User: The target is an outer surface protein from Bacillota.

Target sequence: MHRMGISLYPEHSTEQIDYEYMKLAAKYGFNRIFTCLLSVRESTEIVIDKFKRFIEQAHNLGFIVAVDTNISVFSKMGATPYDLKIFSDMKVDIIRLDGHFGEMEDIAITQNPYGIAIEFNGSSNIALDLMIERGANTHNMIVCHNFYPQKYTGLGWNKFMEFTNKYKALGLSVAAFVSSNNDKTFGPWPVYEGLPTCEMHRELPIDLQVRHLLATNKIDDILIGNAYATEDELKAISQVNKTKITFKLELADNITEEEENIIYNYPHFGRGDASDYMTRSSMPRLDYKNKRIPYRKYDKDFFHRGDVVIVNDNLPHYRGELEIVTKDISNDGQRNFVARIPEQELILLDLLKPEYPFGFIKIK

Starting minibinder: FFSSFLSSSSSSSSPWLRDMMAFLARKLERKARRRGRSLRDEAREFFDENMDFFMSFGSFDRLFGGRDAVDAAEEFLLELLRRE

Predicted complex (target, then binder):
């Protein structure tokens, strides 16, 4: 089960606006909040009182709350890796260590008696395997990547997957950030270029960012890094199918009712005996052994990566098969062009594995 | 075996199988109602007629392969509906 989260920064907003956003997000099934103590300048007493009220409001709406911290924040709060009472009194659910302590301290903090989860920085190369071997409490250990406010500084995809795979191999939950494209969003710092984990996600539609992270099968929690996402963005995320990769499509103008039925009303998954040229979804063939799919002329000599085709009457043994082209194939008249995966959606095709289920989002 | 298979979160290890069987269950249930037949009889006929097609999916052959494949697939589908 995946958690969807929002981020809020009480030092840069008002209690009233943050509460309304919490209610809106809760309406769309969000249940985790990320917030930051790194930028707080007020006295310890004021900060504790403020965040206690913030966390109480969040809990009343069904959120768990993670606070981003470091050694400086611990010192300011009068906490240590051996004494988390202040965070327990604030009812913090997760302490994220943006910068971790030393090995002994990191092990000790996972062993806290309050059951507070310790969230390590997933965008760093931390020897969590050694900590676990030496007695860290794995039941209290989770991982969350950074977000990156400066444009062009988000993780490259290969580095993101390298870190994610490392921590998933230890059996740890991994969280990552996506970024709202709403005007006038903000985070903890005065940089307003979005807050994604992955640079390639910056400026993509937020539901595509979410679908791409889910497609890895490695990300447990997905958090909107910037405040405030629009209601349309929250709704779009809430409608994402979390059980399979889904593609938006640009349908052919002359698509038939039968072809549209094949696209949207059959289970699709690629065959295990995979080709380099296409993903073959064979389930529709069950209904098209003796049912026609008339040839339709297509004035291109080739189909290209991301084109969706259906086998027609000119190849009756395979008639009805839906195929996603992954490498150029010749147009020999045996396949009708029915749709194209939009350019920005092709990153999902890069993650589609043999026998993985996939589907298509019907655009209104 | 099937009860254990379903209980062990088989959908997470073979997610295509759950989607495929849910689709087939809905399709065959409607067909059985139209024809005045039991779902079991309809499912048996369907898998018997189409088993070679399903065995071409590697994971399906691994899970249901052997001389009792039709019986195994039928029971999986019926158990899936019973749990819904």
């Amino acid at each position: 089960m995946h958690r969807m989260g929002i981020s809020l920064y009480p030092e840069h907003s008002t209690e009233q606006i943050d509460y309304e956003y919490m209610k809106l997000a809760a309406k769309y099934g969000f249940n985790r909040i990320f917030t930051c103590l790194l930028s707080v300048r007020e006295s310890t007493e004021i900060v504790i009182d403020k965040f206690k009220r913030f966390i109480e409001q969040a809990h009343n709406l069904g959120f768990i709350v993670a606070v981003d911290t470091n050694i400086s924040v611990f010192s300011k709060m009068g906490a240590t890796p051996y004494d988390l009472k202040i965070f327990s009194d604030m009812k913090v659910d997760i302490i994220r260590l943006d910068g971790h302590f030393g090995e002994m301290e990191d092990i000790a903090i996972t062993q806290n008696p309050y059951g507070i989860a310790i969230e390590f920085n997933g965008s760093s190369n931390i020897a969590l395997d050694l900590m676990i071997e030496r007695g860290a409490n794995t039941h209290n250990m989770i991982v969350c990547h950074n977000f990156y406010p400066q444009k062009y500084t988000g993780l490259g995809w290969n580095k993101f997957m390298e870190f994610t795979n490392k921590y998933k191999a230890l059996g740890l939950s991994v969280a990552a950030f996506v970024s709202s494209n709403n005007d006038k969003t903000f985070g903890p710092w005065p940089v307003y270029e979005g807050l994604p984990t992955c640079e390639m996600h910056r400026e993509l539609p937020i539901d595509l960012q979410v679908r791409h992270l889910l497609a890895t099968n490695k990300i447990d929690d997905i958090l909107i890094g910037n405040a405030y996402a629009t209601e349309d963005e929250l709704k779009a995320i809430s409608q994402v199918n979390k059980t399979k990769i889904t593609f938006k499509l640009e349908l052919a103008d002359n698509i038939t009712e039968e072809e549209e039925n094949i696209i949207y009303n059959y289970p699709h998954f690629g065959r295990g005996d995979a080709s380099d040229y296409m993903t073959r979804s064979s389930m529709p063939r069950l209904d098209y052994k003796n049912k026609r799919i008339p040839y339709r002329k297509y004035d291109k000599d080739f189909f290209h990566r991301g084109d969706v085709v259906i086998v027609n009457d000119n190849l009756p043994h395979y008639r009805g098969e839906l195929e996603i082209v992954t490498k150029d194939i010749s147009n020999d008249g045996q396949r009708n062009f029915v749709a194209r995966i939009p350019e920005q959606e092709l990153i999902l095709l890069d993650l589609l594995k043999p026998e993985y289920p996939f589907g298509f989002i019907k655009i209104k | 075996f099937f009860s254990s298979f379903l209980s062990s979160s088989s959908s997470s290890s073979s997610p295509w199988l759950r989607d495929m069987m849910a689709f087939l269950a809905r399709k065959l249930e409607r067909k059985a109602r139209r024809r005045g037949r039991s779902l079991r009889d309809e499912a048996r006929e369907f898998f018997d007629e189409n088993m070679d097609f399903f065995m071409s999916f590697g994971s399906f052959d691994r899970l249901f392969g052997g001389r009792d494949a039709v019986d195994a697939a039928e029971e999986f589908l019926l158990e899936l509906l019973r749990r819904e």

Advisor: All structures and changes in binding discussed here are computed predictions, not measurements.

User: True or false: the binder substitutions N50Q and F53Y change binding very little.

Advisor: False; predicted binding deteriorates. In the binder's helix 3, Q50 keeps the contact with target L286 and the hydrogen bond to K289. Y53 adds hydrogen bonds to the target backbone at S282 and M283 but loses packing against M283 and R285, perhaps a poor trade. The starting sequence remains the working design.

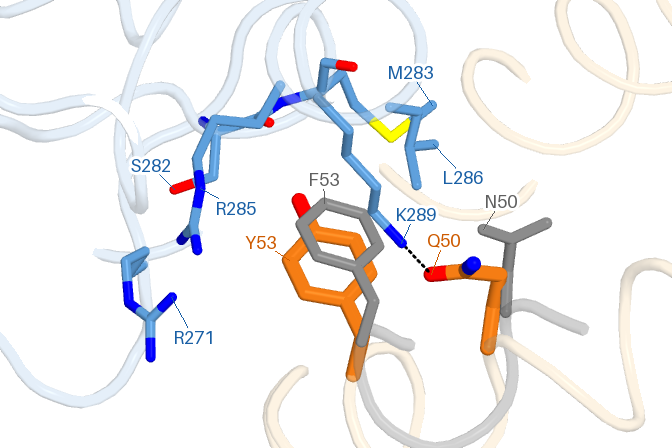
N50Q and F53Y, with old side chains gray and new ones orange, lie beside target S282, M283, L286 and K289 in blue. Throughout, dashed lines are the polar contacts of just the one model drawn; the text goes by what most predictions agree on, which may be fewer bonds.

User: Sort the candidate with D19E and S59E into one of three bins: stronger binder, weaker binder, or no change.

Advisor: Essentially no predicted change. E19, in helix 2, keeps the salt bridge to target K244 and also reaches P267. In helix 4, E59 replaces a hydrogen bond to target E355 with a nearby like charge. Gain and penalty may cancel, and neither substitution is kept.

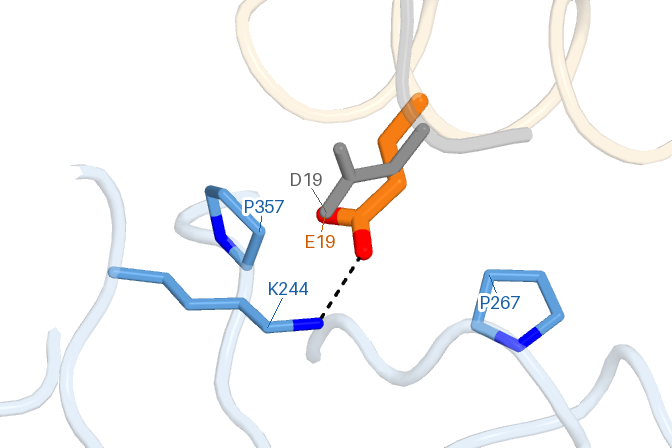
D19E is shown with target K244, P267 and P357.

User: Which direction does affinity move with D19H, M20L and F53N?

Advisor: Sharply downward, as modelled, so the candidate is dropped. It has no reliable bound position, leaving its contacts unknown. Originally, D19 pairs with target K244, M20 touches target F269 and M283, and F53 covers the target helix around L286. Losing a charge and an aromatic ring could both matter.

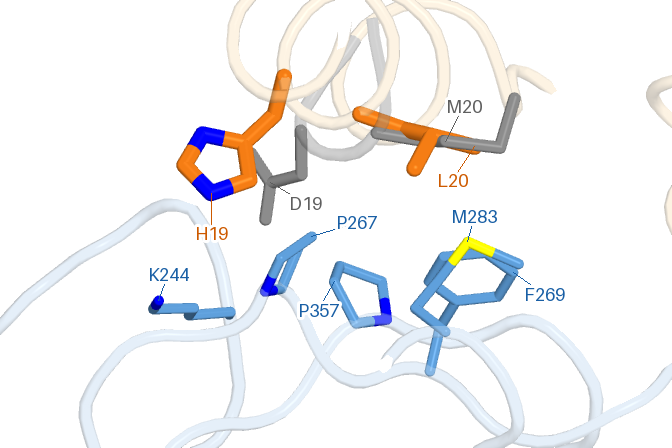
M20L and D19H appear with target K244, F269 and M283.

User: How would F23L with F54Y change the interaction?

Advisor: It is expected to weaken greatly, so both phenylalanines stay. F23, in helix 2, rests against target Y266, P267 and M283, and F54, in helix 3, against M283 and L286. The new complex is too uncertain to read, but leucine offers less surface, and tyrosine may put a hydroxyl among nonpolar groups.

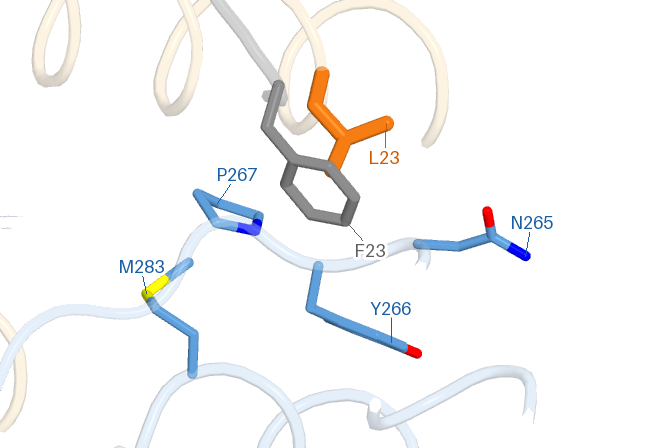
F23L is drawn with target Y266, P267 and M283.

User: True or false: W16M with F23W leaves binding about the same.

Advisor: False; predicted binding improves greatly. In helix 2, M16 retains the tryptophan's contacts with target F269 and E355. W23 preserves the phenylalanine's packing and hydrogen-bonds to the backbone of target N265, using a ring NH that phenylalanine lacks. Binder S56 and G58 also gain hydrogen bonds, to target R271 and E355 respectively. Either substitution may be responsible, and both enter the working design.

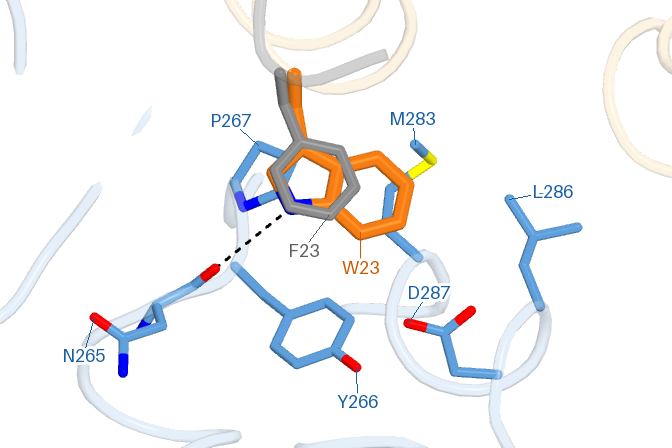
F23W is shown beside target N265, Y266, P267 and M283.

User: Where does D19Q with F76V belong: stronger, weaker, or unchanged?

Advisor: Weaker in the prediction, so it is set aside. Q19 still touches target P357 but exchanges the K244 salt bridge for a hydrogen bond to the T243 backbone. Binder position 76, in helix 5, has no steady target contact either way, making the lost charge the likelier cause.

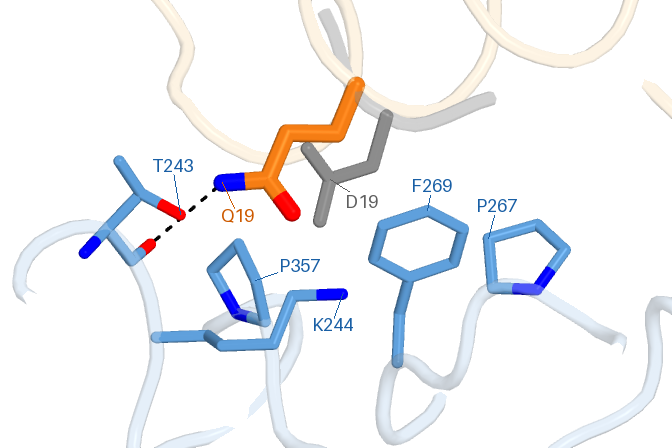
D19Q appears with target T243, K244 and P357.

User: Which way does affinity go with P15A and N50Y?

Advisor: Computed affinity goes downward, and neither is kept. A15, in helix 2, touches target P357 as proline does. Y50 stays against target L286 but loses the hydrogen bond to K289, which may explain part of the decline. Elsewhere, binder S12 gains contact with target Y356, while binder D19 leaves P357.

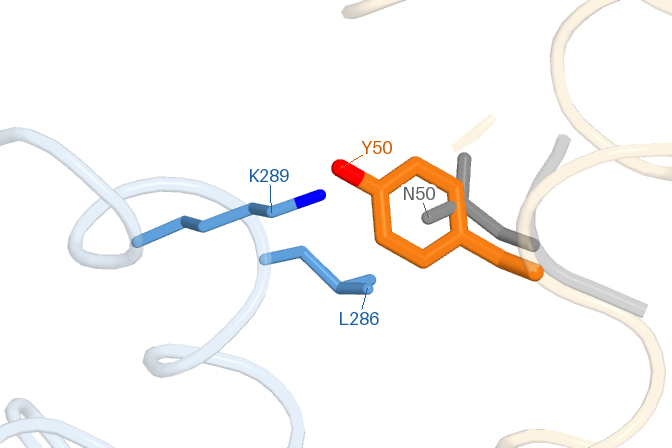
N50Y is drawn beside target L286 and K289.

User: What would D19H, R44I and G58S do to the interaction?

Advisor: They are predicted to weaken it, so the working design stands. H19 hydrogen-bonds to target T243 and touches K244, but the salt bridge is gone. S58, in helix 4, loses glycine's backbone hydrogen bond to target E355. Either loss could matter, whereas binder position 44, in helix 3, has no lasting target contact before or after.

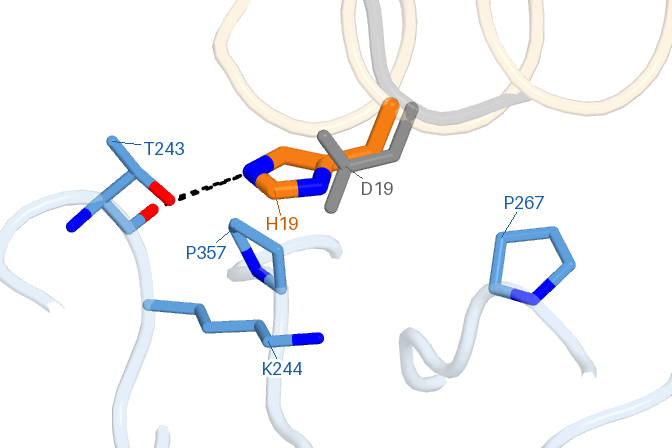
D19H is shown with target T243, K244 and P357.

User: True or false: M20V with F46I makes little difference to binding.

Advisor: False; modelled binding deteriorates greatly, and the candidate is dropped. V20 keeps target F269 and M283 and adds P267, while I46, in helix 3, still meets target L286. Neighbouring contacts shift in both directions, so the contacts do not explain a loss this large.

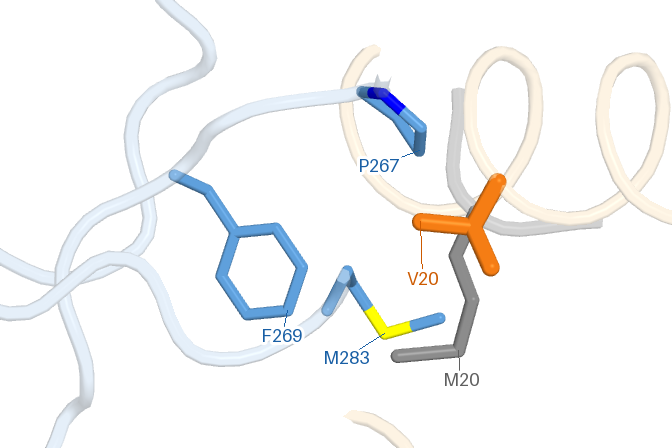
M20V appears with target P267, F269 and M283.

User: Sort R18F, F53V and S59R together: stronger, weaker, or no change?

Advisor: Much weaker by prediction, with no trustworthy placement on the target, so none is kept. In the working design, R18 of helix 2 only grazes target T243 and P357, F53 covers target S282, M283 and L286, and S59 hydrogen-bonds to target E355. Valine may be too small to replace that ring, though its effect is not isolated.

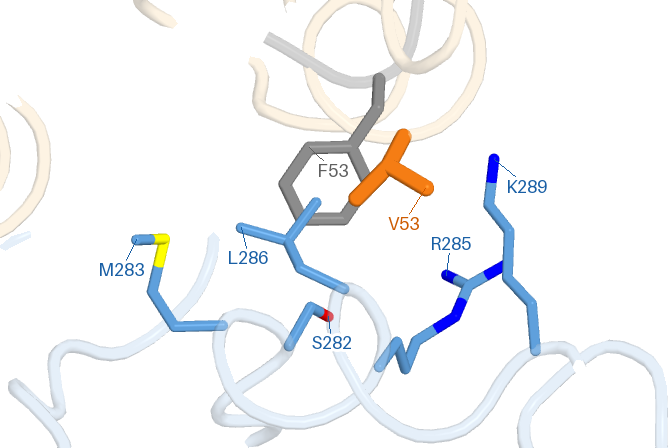
F53V is drawn with target S282, M283 and L286.

User: In which direction do P15N, F46Y and F57Y move affinity?

Advisor: Upward, as predicted, and all three join the working design. N15 trades proline's contact with target P357 for packing against T243 and a hydrogen bond to its backbone. Y57, in a binder loop, extends from target F269 to R271 and E355, charged neighbours that may suit a more polar ring. Y46 now only brushes target L286, so the benefit plausibly arises elsewhere. Binder S12 also picks up target N217 and Y356.

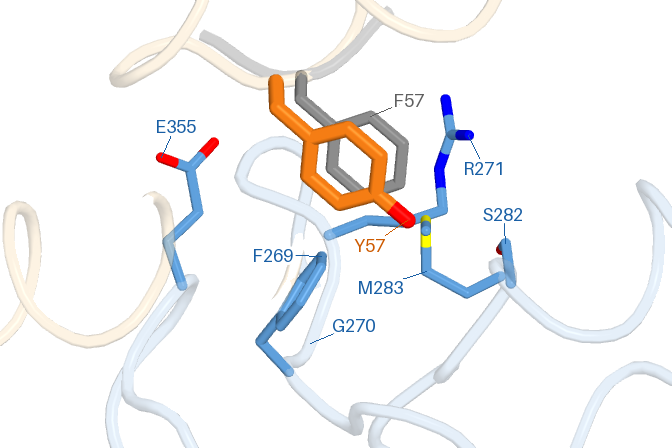
F57Y is shown beside target F269, R271 and E355.

User: How would F53Y with the reversal Y57F change the interaction?

Advisor: It would weaken it greatly, according to the prediction, so F53 and Y57 stay. Y53 keeps its packing and hydrogen-bonds to the backbone of target M283, while F57 loses target R271. Both candidates containing Y53 fare worse despite added hydrogen bonding, perhaps because burying its hydroxyl costs more than it returns, though neither tests it alone.

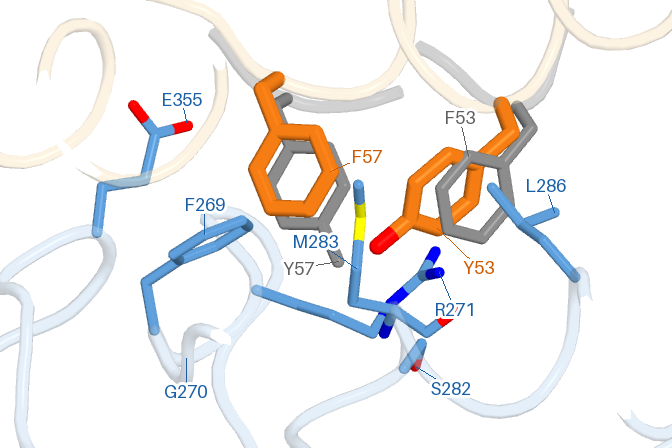
Y57F and F53Y appear with target F269, R271, M283 and L286.

User: True or false: M16A, F54L and S56D hardly alter binding.

Advisor: False; computed binding deteriorates sharply, and none is carried forward. A16 keeps target F269 but swaps E355 for P357. L54 shifts from target L286 to M283, and D56, in helix 3, loses serine's faint contact with target R271 and E355. The smaller side chains at 16 and 54 may fill the interface less well.

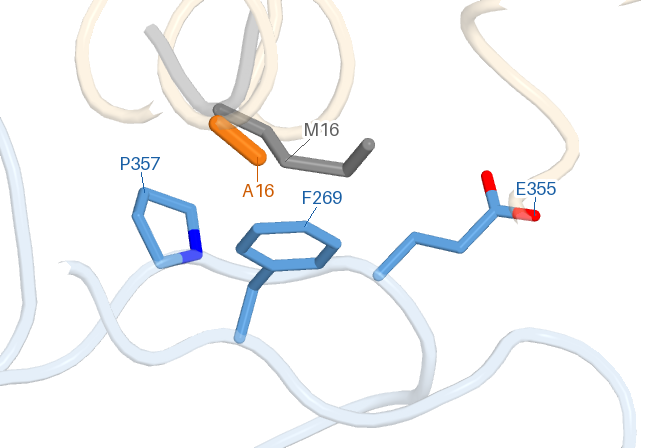
M16A is drawn with target F269, E355 and P357.

User: Which bin fits S12P with E84Q: stronger, weaker, or no change?

Advisor: A stronger predicted binder, which becomes the working design. P12, in helix 2, replaces serine's hydrogen bond to target N217 with packing and retains Y356, while binder M16 gains target P357. Proline's rigid ring may steady this end of the helix. The binder's terminal residue 84 has no steady target contact in either form, so S12P is the likelier contributor.

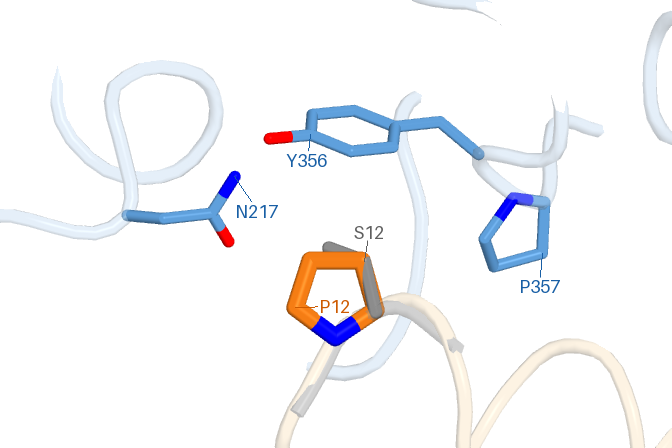
S12P is shown with target N217, Y356 and P357.

User: Where does affinity move with M16Y and M20W?

Advisor: Far downward in the prediction, so both methionines stay. Y16 still touches target F269, E355 and P357, and W20 still touches F269 and M283. However, binder N15 loses its hold on target T243, and binder W23 loses target M283, suggesting that the bulkier rings displace their neighbours.

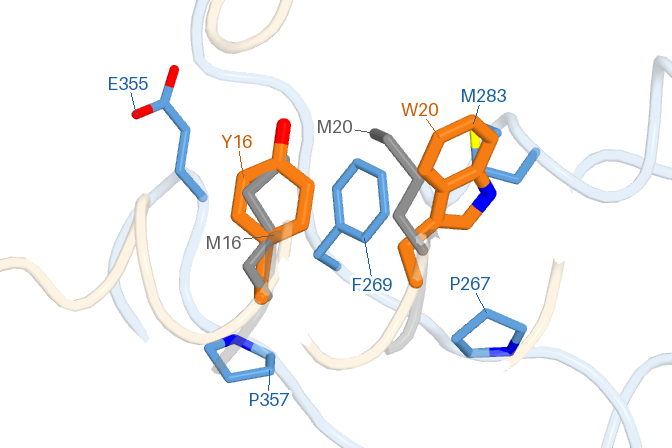
M16Y and M20W appear with target F269, M283, E355 and P357.

User: Which design is best overall, and what does this target want from a binder?

Advisor: The best carries S12P, P15N, W16M, F23W, F46Y, F57Y and E84Q. It is predicted to bind far better than the start, with a confidently modelled interface.

Final sequence: FFSSFLSSSSSPSSNMLRDMMAWLARKLERKARRRGRSLRDEAREYFDENMDFFMSYGSFDRLFGGRDAVDAAEEFLLELLRRQ

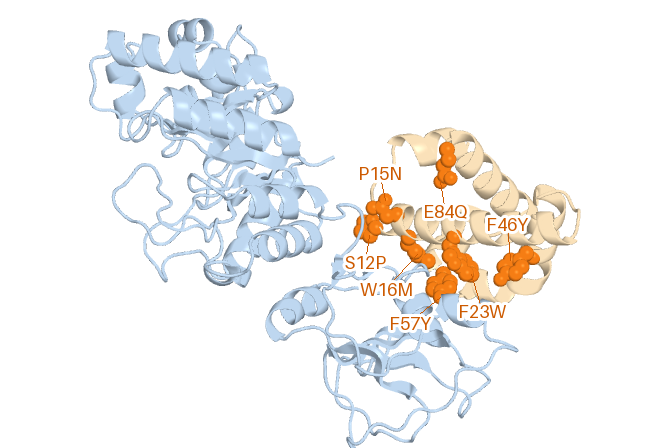
The final complex shows the target in pale blue and the binder in pale orange, with side chains that differ from the start as orange spheres.

The predictions favor a nonpolar core over target F269, M283 and L286: flexible methionines at binder positions 16 and 20, phenylalanines at 53 and 54, and a tryptophan at 23 that also hydrogen-bonds to the target's N265 backbone.

Around that core, they favor an acidic side chain at binder 19 for target K244, lysine at 27 for target D287, and asparagines at 15 and 50 for target T243 and K289. Binder Y57 lies against target F269, R271 and E355, binder G58 and S59 hydrogen-bond to E355, and binder P12 meets target N217 and Y356.

They disfavor removing the charge at binder 19, shrinking the core side chains, placing bulky rings at both 16 and 20, and adding hydroxyls at 53 or 54. Because every candidate combines substitutions, each single-position preference remains an inference.